The target was a VOC family protein from a Deltaproteobacteria bacterium.

Target sequence: MMQLDHTIIPVKNKEEAAGLITKLFGLPNPETTGHFCAVKINDSLTFDFANSKNINSHHYAFWVDTKTFKEILGKVRAEKIIIGSKPLERDDQVGERENSKHFYFFDPDGHNWEVMVRK

Starting nanobody, numbered sequentially along the chain: QVQLQESGGGLVQAGDSLRLSCTTSGSISSIKTMGWFRQAPGEEREFGASIFRNGGTNYADSVKGRFTISRDNAKNTVYLQMNSLKAEDTAVYYCAASDSYAYRKAEYYDYWGQGTQVTVSS

Folding the sequences together gives this model.
Amino acid sequence: MMQLDHTIIPVKNKEEAAGLITKLFGLPNPETTGHFCAVKINDSLTFDFANSKNINSHHYAFWVDTKTFKEILGKVRAEKIIIGSKPLERDDQVGERENSKHFYFFDPDGHNWEVMVRK
Amino acid sequence: QVQLQESGGGLVQAGDSLRLSCTTSGSISSIKTMGWFRQAPGEEREFGASIFRNGGTNYADSVKGRFTISRDNAKNTVYLQMNSLKAEDTAVYYCAASDSYAYRKAEYYDYWGQGTQVTVSS
Repeated sequence: MMQLDHTIIPVKNKEEAAGLITKLFGLPNPETTGHFCAVKINDSLTFDFANSKNINSHHYAFWVDTKTFKEILGKVRAEKIIIGSKPLERDDQVGERENSKHFYFFDPDGHNWEVMVRK
Repeated sequence: QVQLQESGGGLVQAGDSLRLSCTTSGSISSIKTMGWFRQAPGEEREFGASIFRNGGTNYADSVKGRFTISRDNAKNTVYLQMNSLKAEDTAVYYCAASDSYAYRKAEYYDYWGQGTQVTVSS
């Protein structure tokens, strides 16, 4: 069985970006190791934030439980980050599908984050 | 406390360029977003452009490609370069700052300048 262990997230300021993501997602504080600010996403996945001059926007999506969905949404709104119901929208709405809810937001580096919950 | 001072407004002809400046002072270490809003007579205040402290920029569709927001951290100054000005750009331009990653919602901005008039004659 193949499992993603880690990936590098290019950002303008690794400490600031990792700090924001851990705050929004309720994750353990980042650990800085050389070039990386590491954020433990779960028991098997780490995001390594690294400073870069050139940043192409990427999309990151997570299935979460109902409690976590509400907590992340509340924290994103407390940071006054506008959410969207569709990938490129900033309509400040939670989107719905037949059996799920979701929302998108952009971080200051332009990466697009999606949080989904099954109904 | 944060103070914002706009400058660079004035009367120009359609097609001209103009650069607005906004200098910040006071307790500025908490500021995450700087923005420019504008208000034409009889209209609601409208988002123009914003810049995050990491340098990321956002633009309203009506100004994208013609306006450029930038900052000089050494001078604590944010600029709005306005090119190819049109009569529709006539408005009071307000500099605003937020302690959060605000985008286009004016109510998310915590500090405001007094405004500078830009008038574009046809």

All structures and binding outcomes here were computed, not measured in an assay.

## Trial 1

The first change was tyrosine 101 to phenylalanine in the binder's CDR3. The tyrosine had hydrogen-bonded to target Glu16 and rested against Leu20 and Pro108. Predicted affinity was lower, and the variant could not be placed reliably. Removing the hydroxyl ruled out that hydrogen bond, though this may not have been the cause.

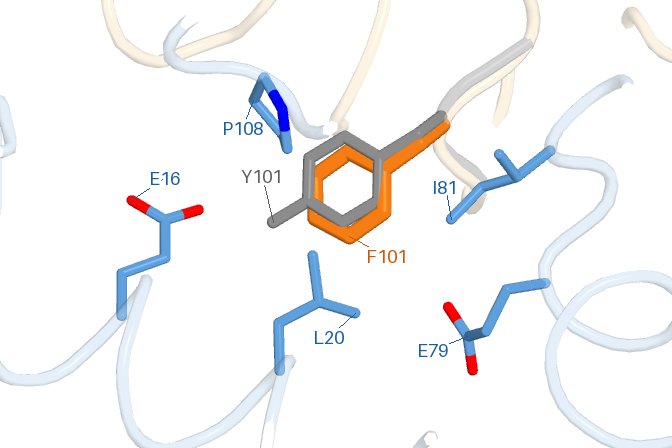
Tyrosine 101 (gray) to phenylalanine (orange), with target Glu16, Leu20 and Pro108 (blue). Throughout, dashed lines are the polar contacts of just the one model drawn; only those that persist from model to model count as bonds in the text.

## Trial 2

Next came alanine 102 to aspartate, at a CDR3 position that only grazed target Lys80. The modelled interface deteriorated, with no dependable pose. There may have been too little room or water there for a carboxylate.

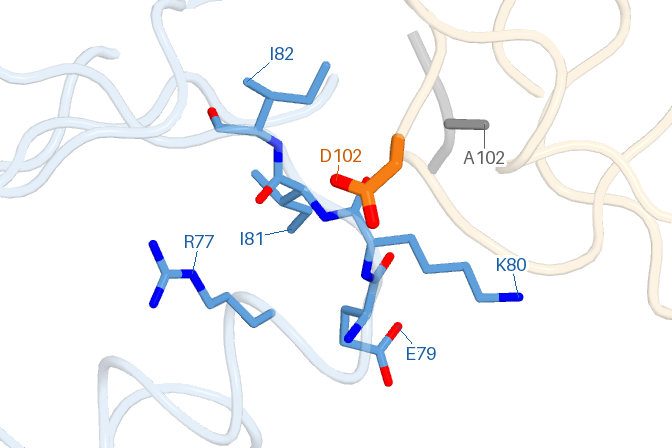
Alanine 102 to aspartate, near target Glu79 and Lys80.

## Trial 3

Changing tyrosine 108 to glutamate replaced a CDR3 ring that lay against target Lys80. This was expected to reduce affinity. No convincing complex emerged to show why an acid fared poorly beside a lysine.

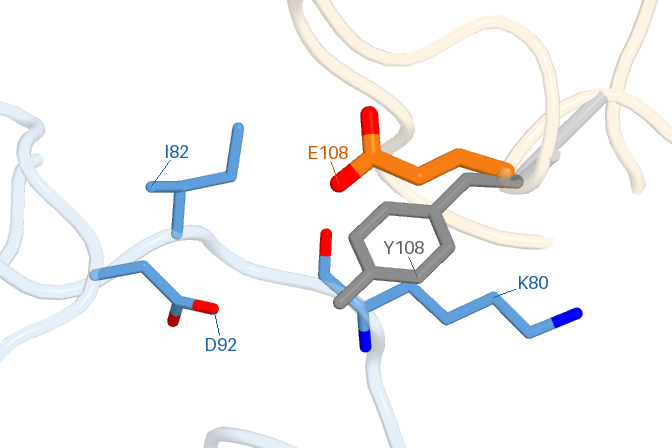
Tyrosine 108 to glutamate, with target Lys80, Ile82 and Asp92.

## Trial 4

In CDR2, phenylalanine 52 to tyrosine added a hydroxyl to a ring touching target Pro108. The modelled interface improved, and this became the parent sequence. Tyr52 kept the proline contact, while binder Tyr101 gained contact with target Glu79 and lost its hydrogen bond to Glu16. The benefit may have been indirect, and that bond appeared dispensable.

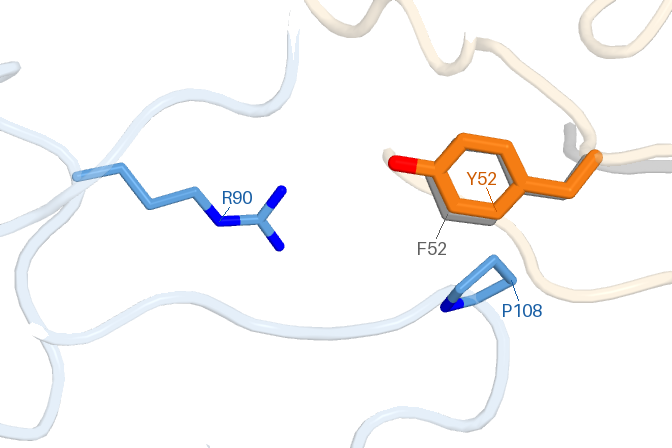
Phenylalanine 52 to tyrosine, with target Arg90 and Pro108.

## Trial 5

Lysine 105 to arginine altered a CDR3 residue that leaned on target Ile82 and formed a salt bridge with Asp92. Predicted affinity was lower than for the parent sequence. Arginine kept both contacts, but binder Asn58 lost its hydrogen bond to target Arg90, perhaps because the bulkier group nudged the binder.

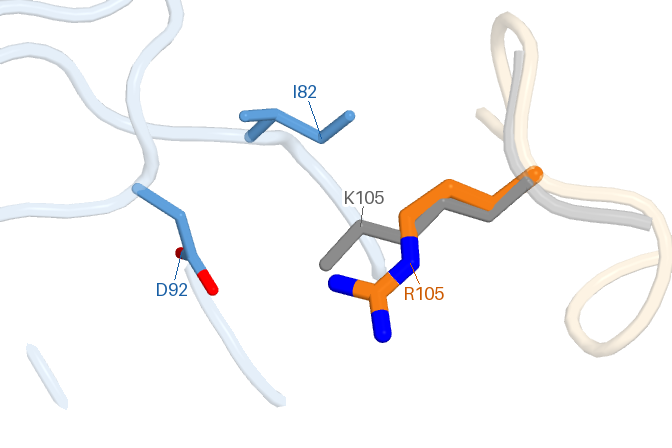
Lysine 105 to arginine, beside target Ile82 and Asp92.

## Trial 6

Serine 100 to aspartate put a charge on a CDR3 residue nestled against target Lys80. The modelled interface deteriorated sharply, leaving no trustworthy pose. The spot may have been too tight for aspartate, or too close to target Glu79.

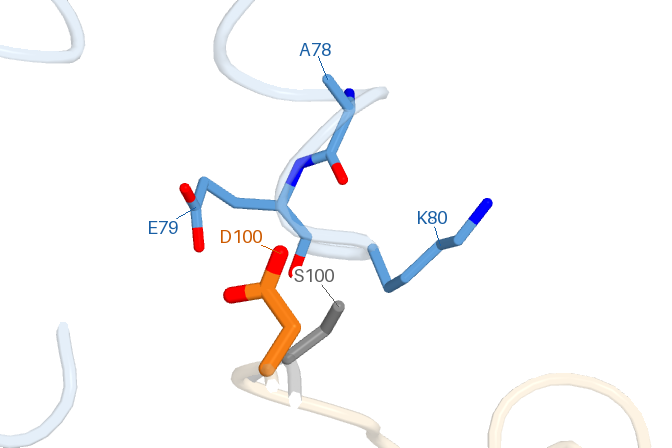
Serine 100 to aspartate, with target Ala78, Glu79 and Lys80.

## Trial 7

Tyrosine 108 to aspartate again replaced the ring lying against target Lys80. The change was expected to enhance affinity and joined Tyr52 in the parent sequence. Asp108 still touched Lys80, and binder Asn54 regained a hydrogen bond to the target Pro108 backbone, seen in the starting design. Charge attraction may have helped, but no salt bridge appeared, and the contacts did not explain the contrast with glutamate, tried on an earlier parent.

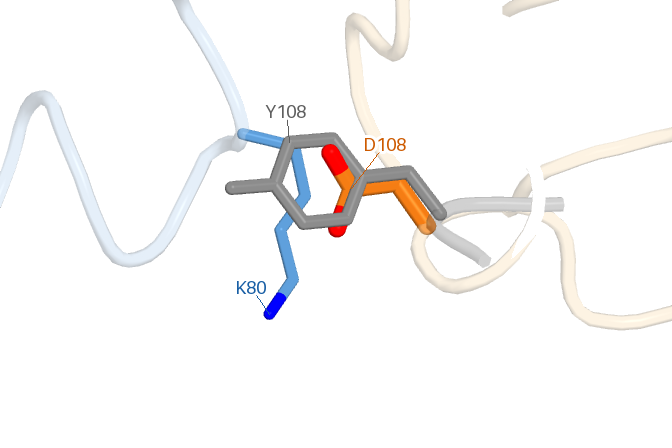
Tyrosine 108 to aspartate, beside target Lys80.

## Trial 8

This trial paired glycine 56 to isoleucine with tyrosine 101 to asparagine. Gly56 in CDR2 had brushed target Lys12 and Pro108. Tyr101 had sat among target Leu20, Glu79, Ile81 and Pro108, with a backbone-to-backbone hydrogen bond to Glu79. Predicted affinity was much lower, and the binding geometry was uncertain. Losing the ring probably uncovered a hydrophobic patch, though isoleucine could also have strained CDR2.

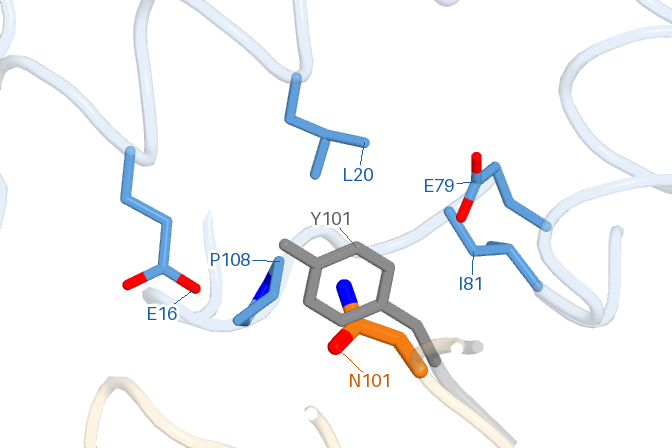
Tyrosine 101 to asparagine, among target Leu20, Glu79, Ile81 and Pro108.

## Trial 9

Arginine 53 to histidine came with tyrosine 103 to leucine. Arg53 in CDR2 had formed a salt bridge with target Glu16, and Tyr103 in CDR3 had covered target Ile82 and Arg90. The modelled interface deteriorated badly, and no reliable placement remained. Losing the charge, the broad ring or both could have been responsible.

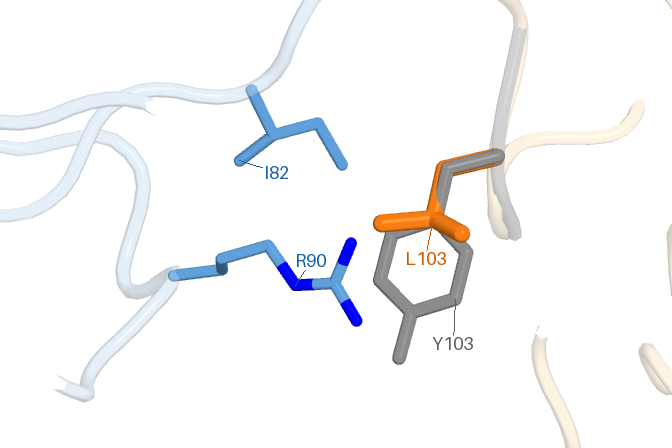
Tyrosine 103 to leucine, with target Ile82 and Arg90.

## Trial 10

Arginine 53 to leucine and tyrosine 101 to tryptophan replaced the partner of target Glu16 and the ring on the Leu20 patch. Together they were expected to reduce affinity greatly, and the pose was doubtful. Since leucine cannot form a salt bridge, suspicion again fell on losing Arg53, although neither change was tested alone.

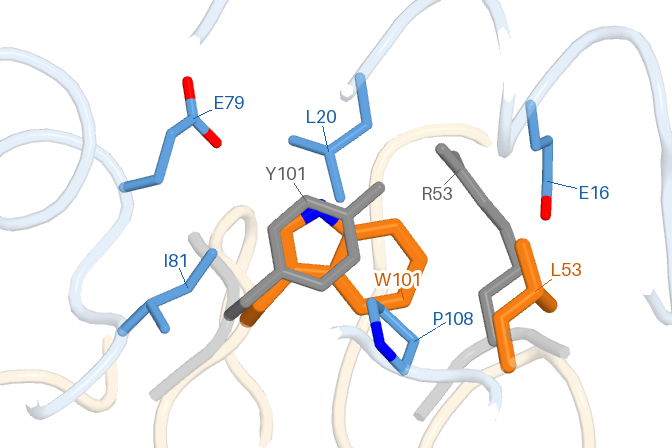
Arginine 53 to leucine and tyrosine 101 to tryptophan, with target Glu16, Leu20 and Pro108.

## Trial 11

Asparagine 54 to aspartate altered a CDR2 residue that touched target Lys12 and Pro108 and hydrogen-bonded to Asp109 and the Pro108 backbone. Predicted affinity was far lower, with no credible complex. Aspartate lacks the amide's hydrogen-bond donor and probably repelled Asp109.

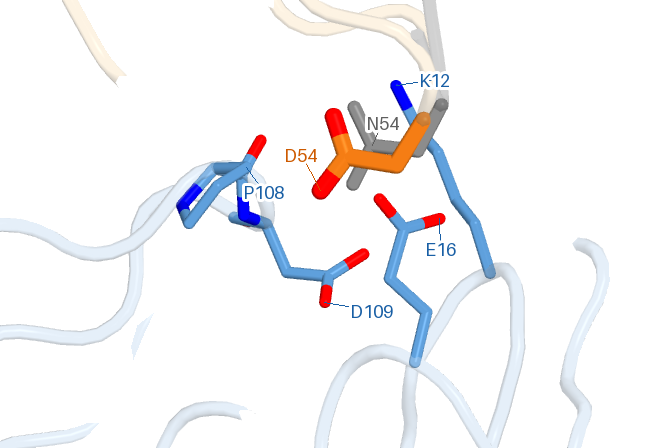
Asparagine 54 to aspartate, with target Lys12, Pro108 and Asp109.

## Trial 12

Tyrosine 103 to leucine was combined with lysine 105 to arginine. Both old residues had touched target Ile82, with the tyrosine also meeting Arg90 and the lysine pairing with Asp92. The modelled interface deteriorated severely. The binder shifted, and neither new residue held a lasting contact. Binder Asn58 also lost its bond to target Arg90, and Tyr101 its packing against target Glu79. The two changes may have loosened the hold around Ile82.

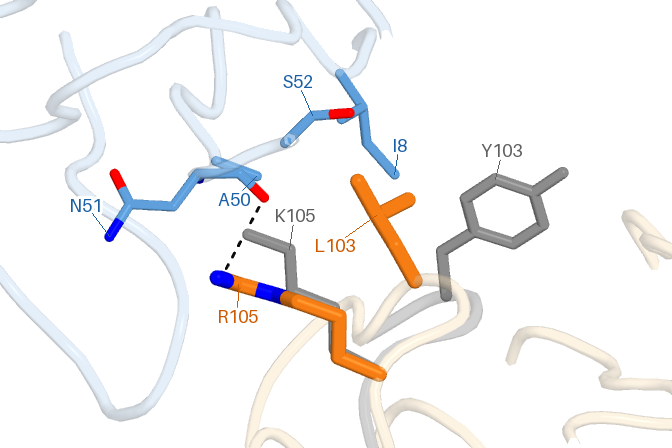
Tyrosine 103 to leucine and lysine 105 to arginine, with target Ile8, Ala50, Asn51 and Ser52.

## Trial 13

Tyrosine 101 to tryptophan and tyrosine 103 to aspartate replaced two rings, one on the target's Leu20 patch and one over Ile82 and Arg90. Predicted affinity was higher, and both entered the parent sequence.

Trp101 kept the tyrosine's contacts and also reached target Glu16. Asp103 stayed against Ile82 and Arg90 and formed a salt bridge with the latter. Binder Arg104 lost its hydrogen bond to the Arg90 backbone, and the two positive charges came close. Broader packing and the new ion pair plausibly outweighed that cost, though neither change could be credited alone.

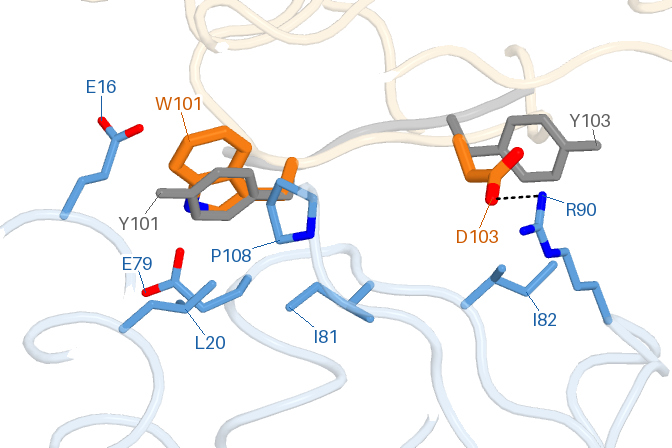
Tyrosine 101 to tryptophan and tyrosine 103 to aspartate, with target Glu16, Leu20, Ile82 and Arg90.

## Trial 14

Serine 100 to valine revisited the small residue against target Lys80. A large reduction in affinity was expected, and the binder had no well-defined placement. With aspartate also disfavored, this position seemed to need serine's small size or its hydroxyl.

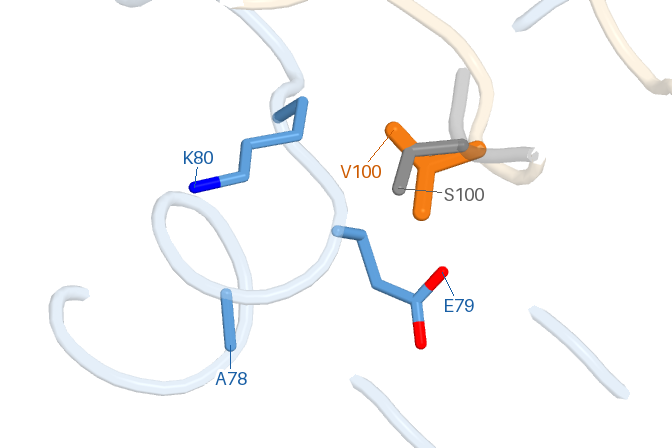
Serine 100 to valine, with target Ala78, Glu79 and Lys80.

## Trial 15

Aspartate 103 to tyrosine accompanied aspartate 108 to tryptophan. The first acid had touched target Ile82 and paired with Arg90, and the second had rested on Lys80. The modelled interface deteriorated markedly.

Trp108 spread across target Lys80, Ile81 and Ile82, and binder Arg104 recovered its hydrogen bond. However, Tyr103 packed without a salt bridge, and Trp101 lost both its packing and its backbone bond with target Glu79. Those losses probably outweighed the added surface.

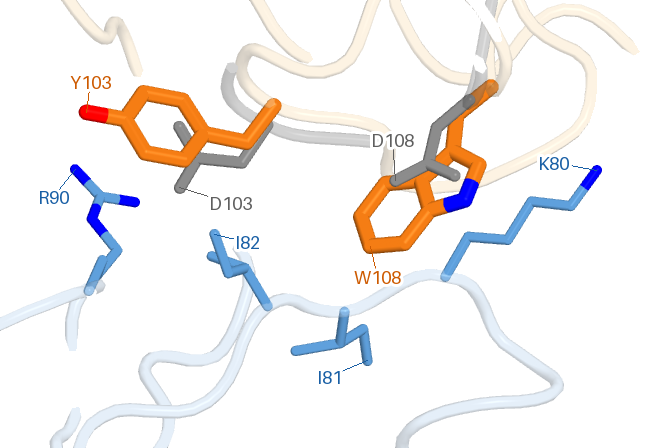
Aspartate 103 to tyrosine and aspartate 108 to tryptophan, with target Lys80, Ile81, Ile82 and Arg90.

## What the predictions favored

The best design came from trial 13, with far higher predicted affinity than the start. It carried phenylalanine 52 to tyrosine, tyrosine 101 to tryptophan, tyrosine 103 to aspartate and tyrosine 108 to aspartate.

Final sequence: QVQLQESGGGLVQAGDSLRLSCTTSGSISSIKTMGWFRQAPGEEREFGASIYRNGGTNYADSVKGRFTISRDNAKNTVYLQMNSLKAEDTAVYYCAASDSWADRKAEDYDYWGQGTQVTVSS

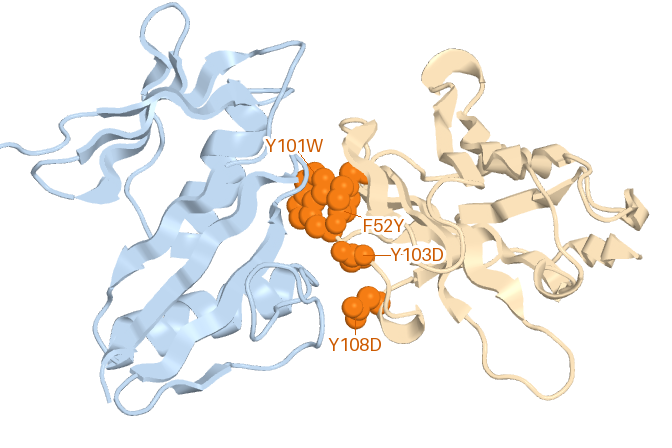
The final complex, with the target pale blue, the binder pale orange and the changed side chains as orange spheres.

In CDR3, the predictions favored tyrosine or tryptophan at 101, against target Leu20, Ile81 and Pro108, with tryptophan doing best alongside Asp103. Around that ring, they favored complementary charges: binder Arg53, Asp103 and Lys105 facing target Glu16, Arg90 and Asp92, respectively. Short polar residues, Ser100 and Asp108, suited target Lys80. In CDR2, they favored Tyr52 on target Pro108 and a neutral amide at 54 for Asp109, while Asn58 bonded to target Arg90.

They disfavored aspartate at binder positions 54, 100 and 102, valine at 100, phenylalanine at 101, arginine at 105 and glutamate at 108. Combinations that removed Arg53 or the ring at 101, put leucine at 103, or replaced both Asp103 and Asp108 with aromatics were also expected to reduce affinity.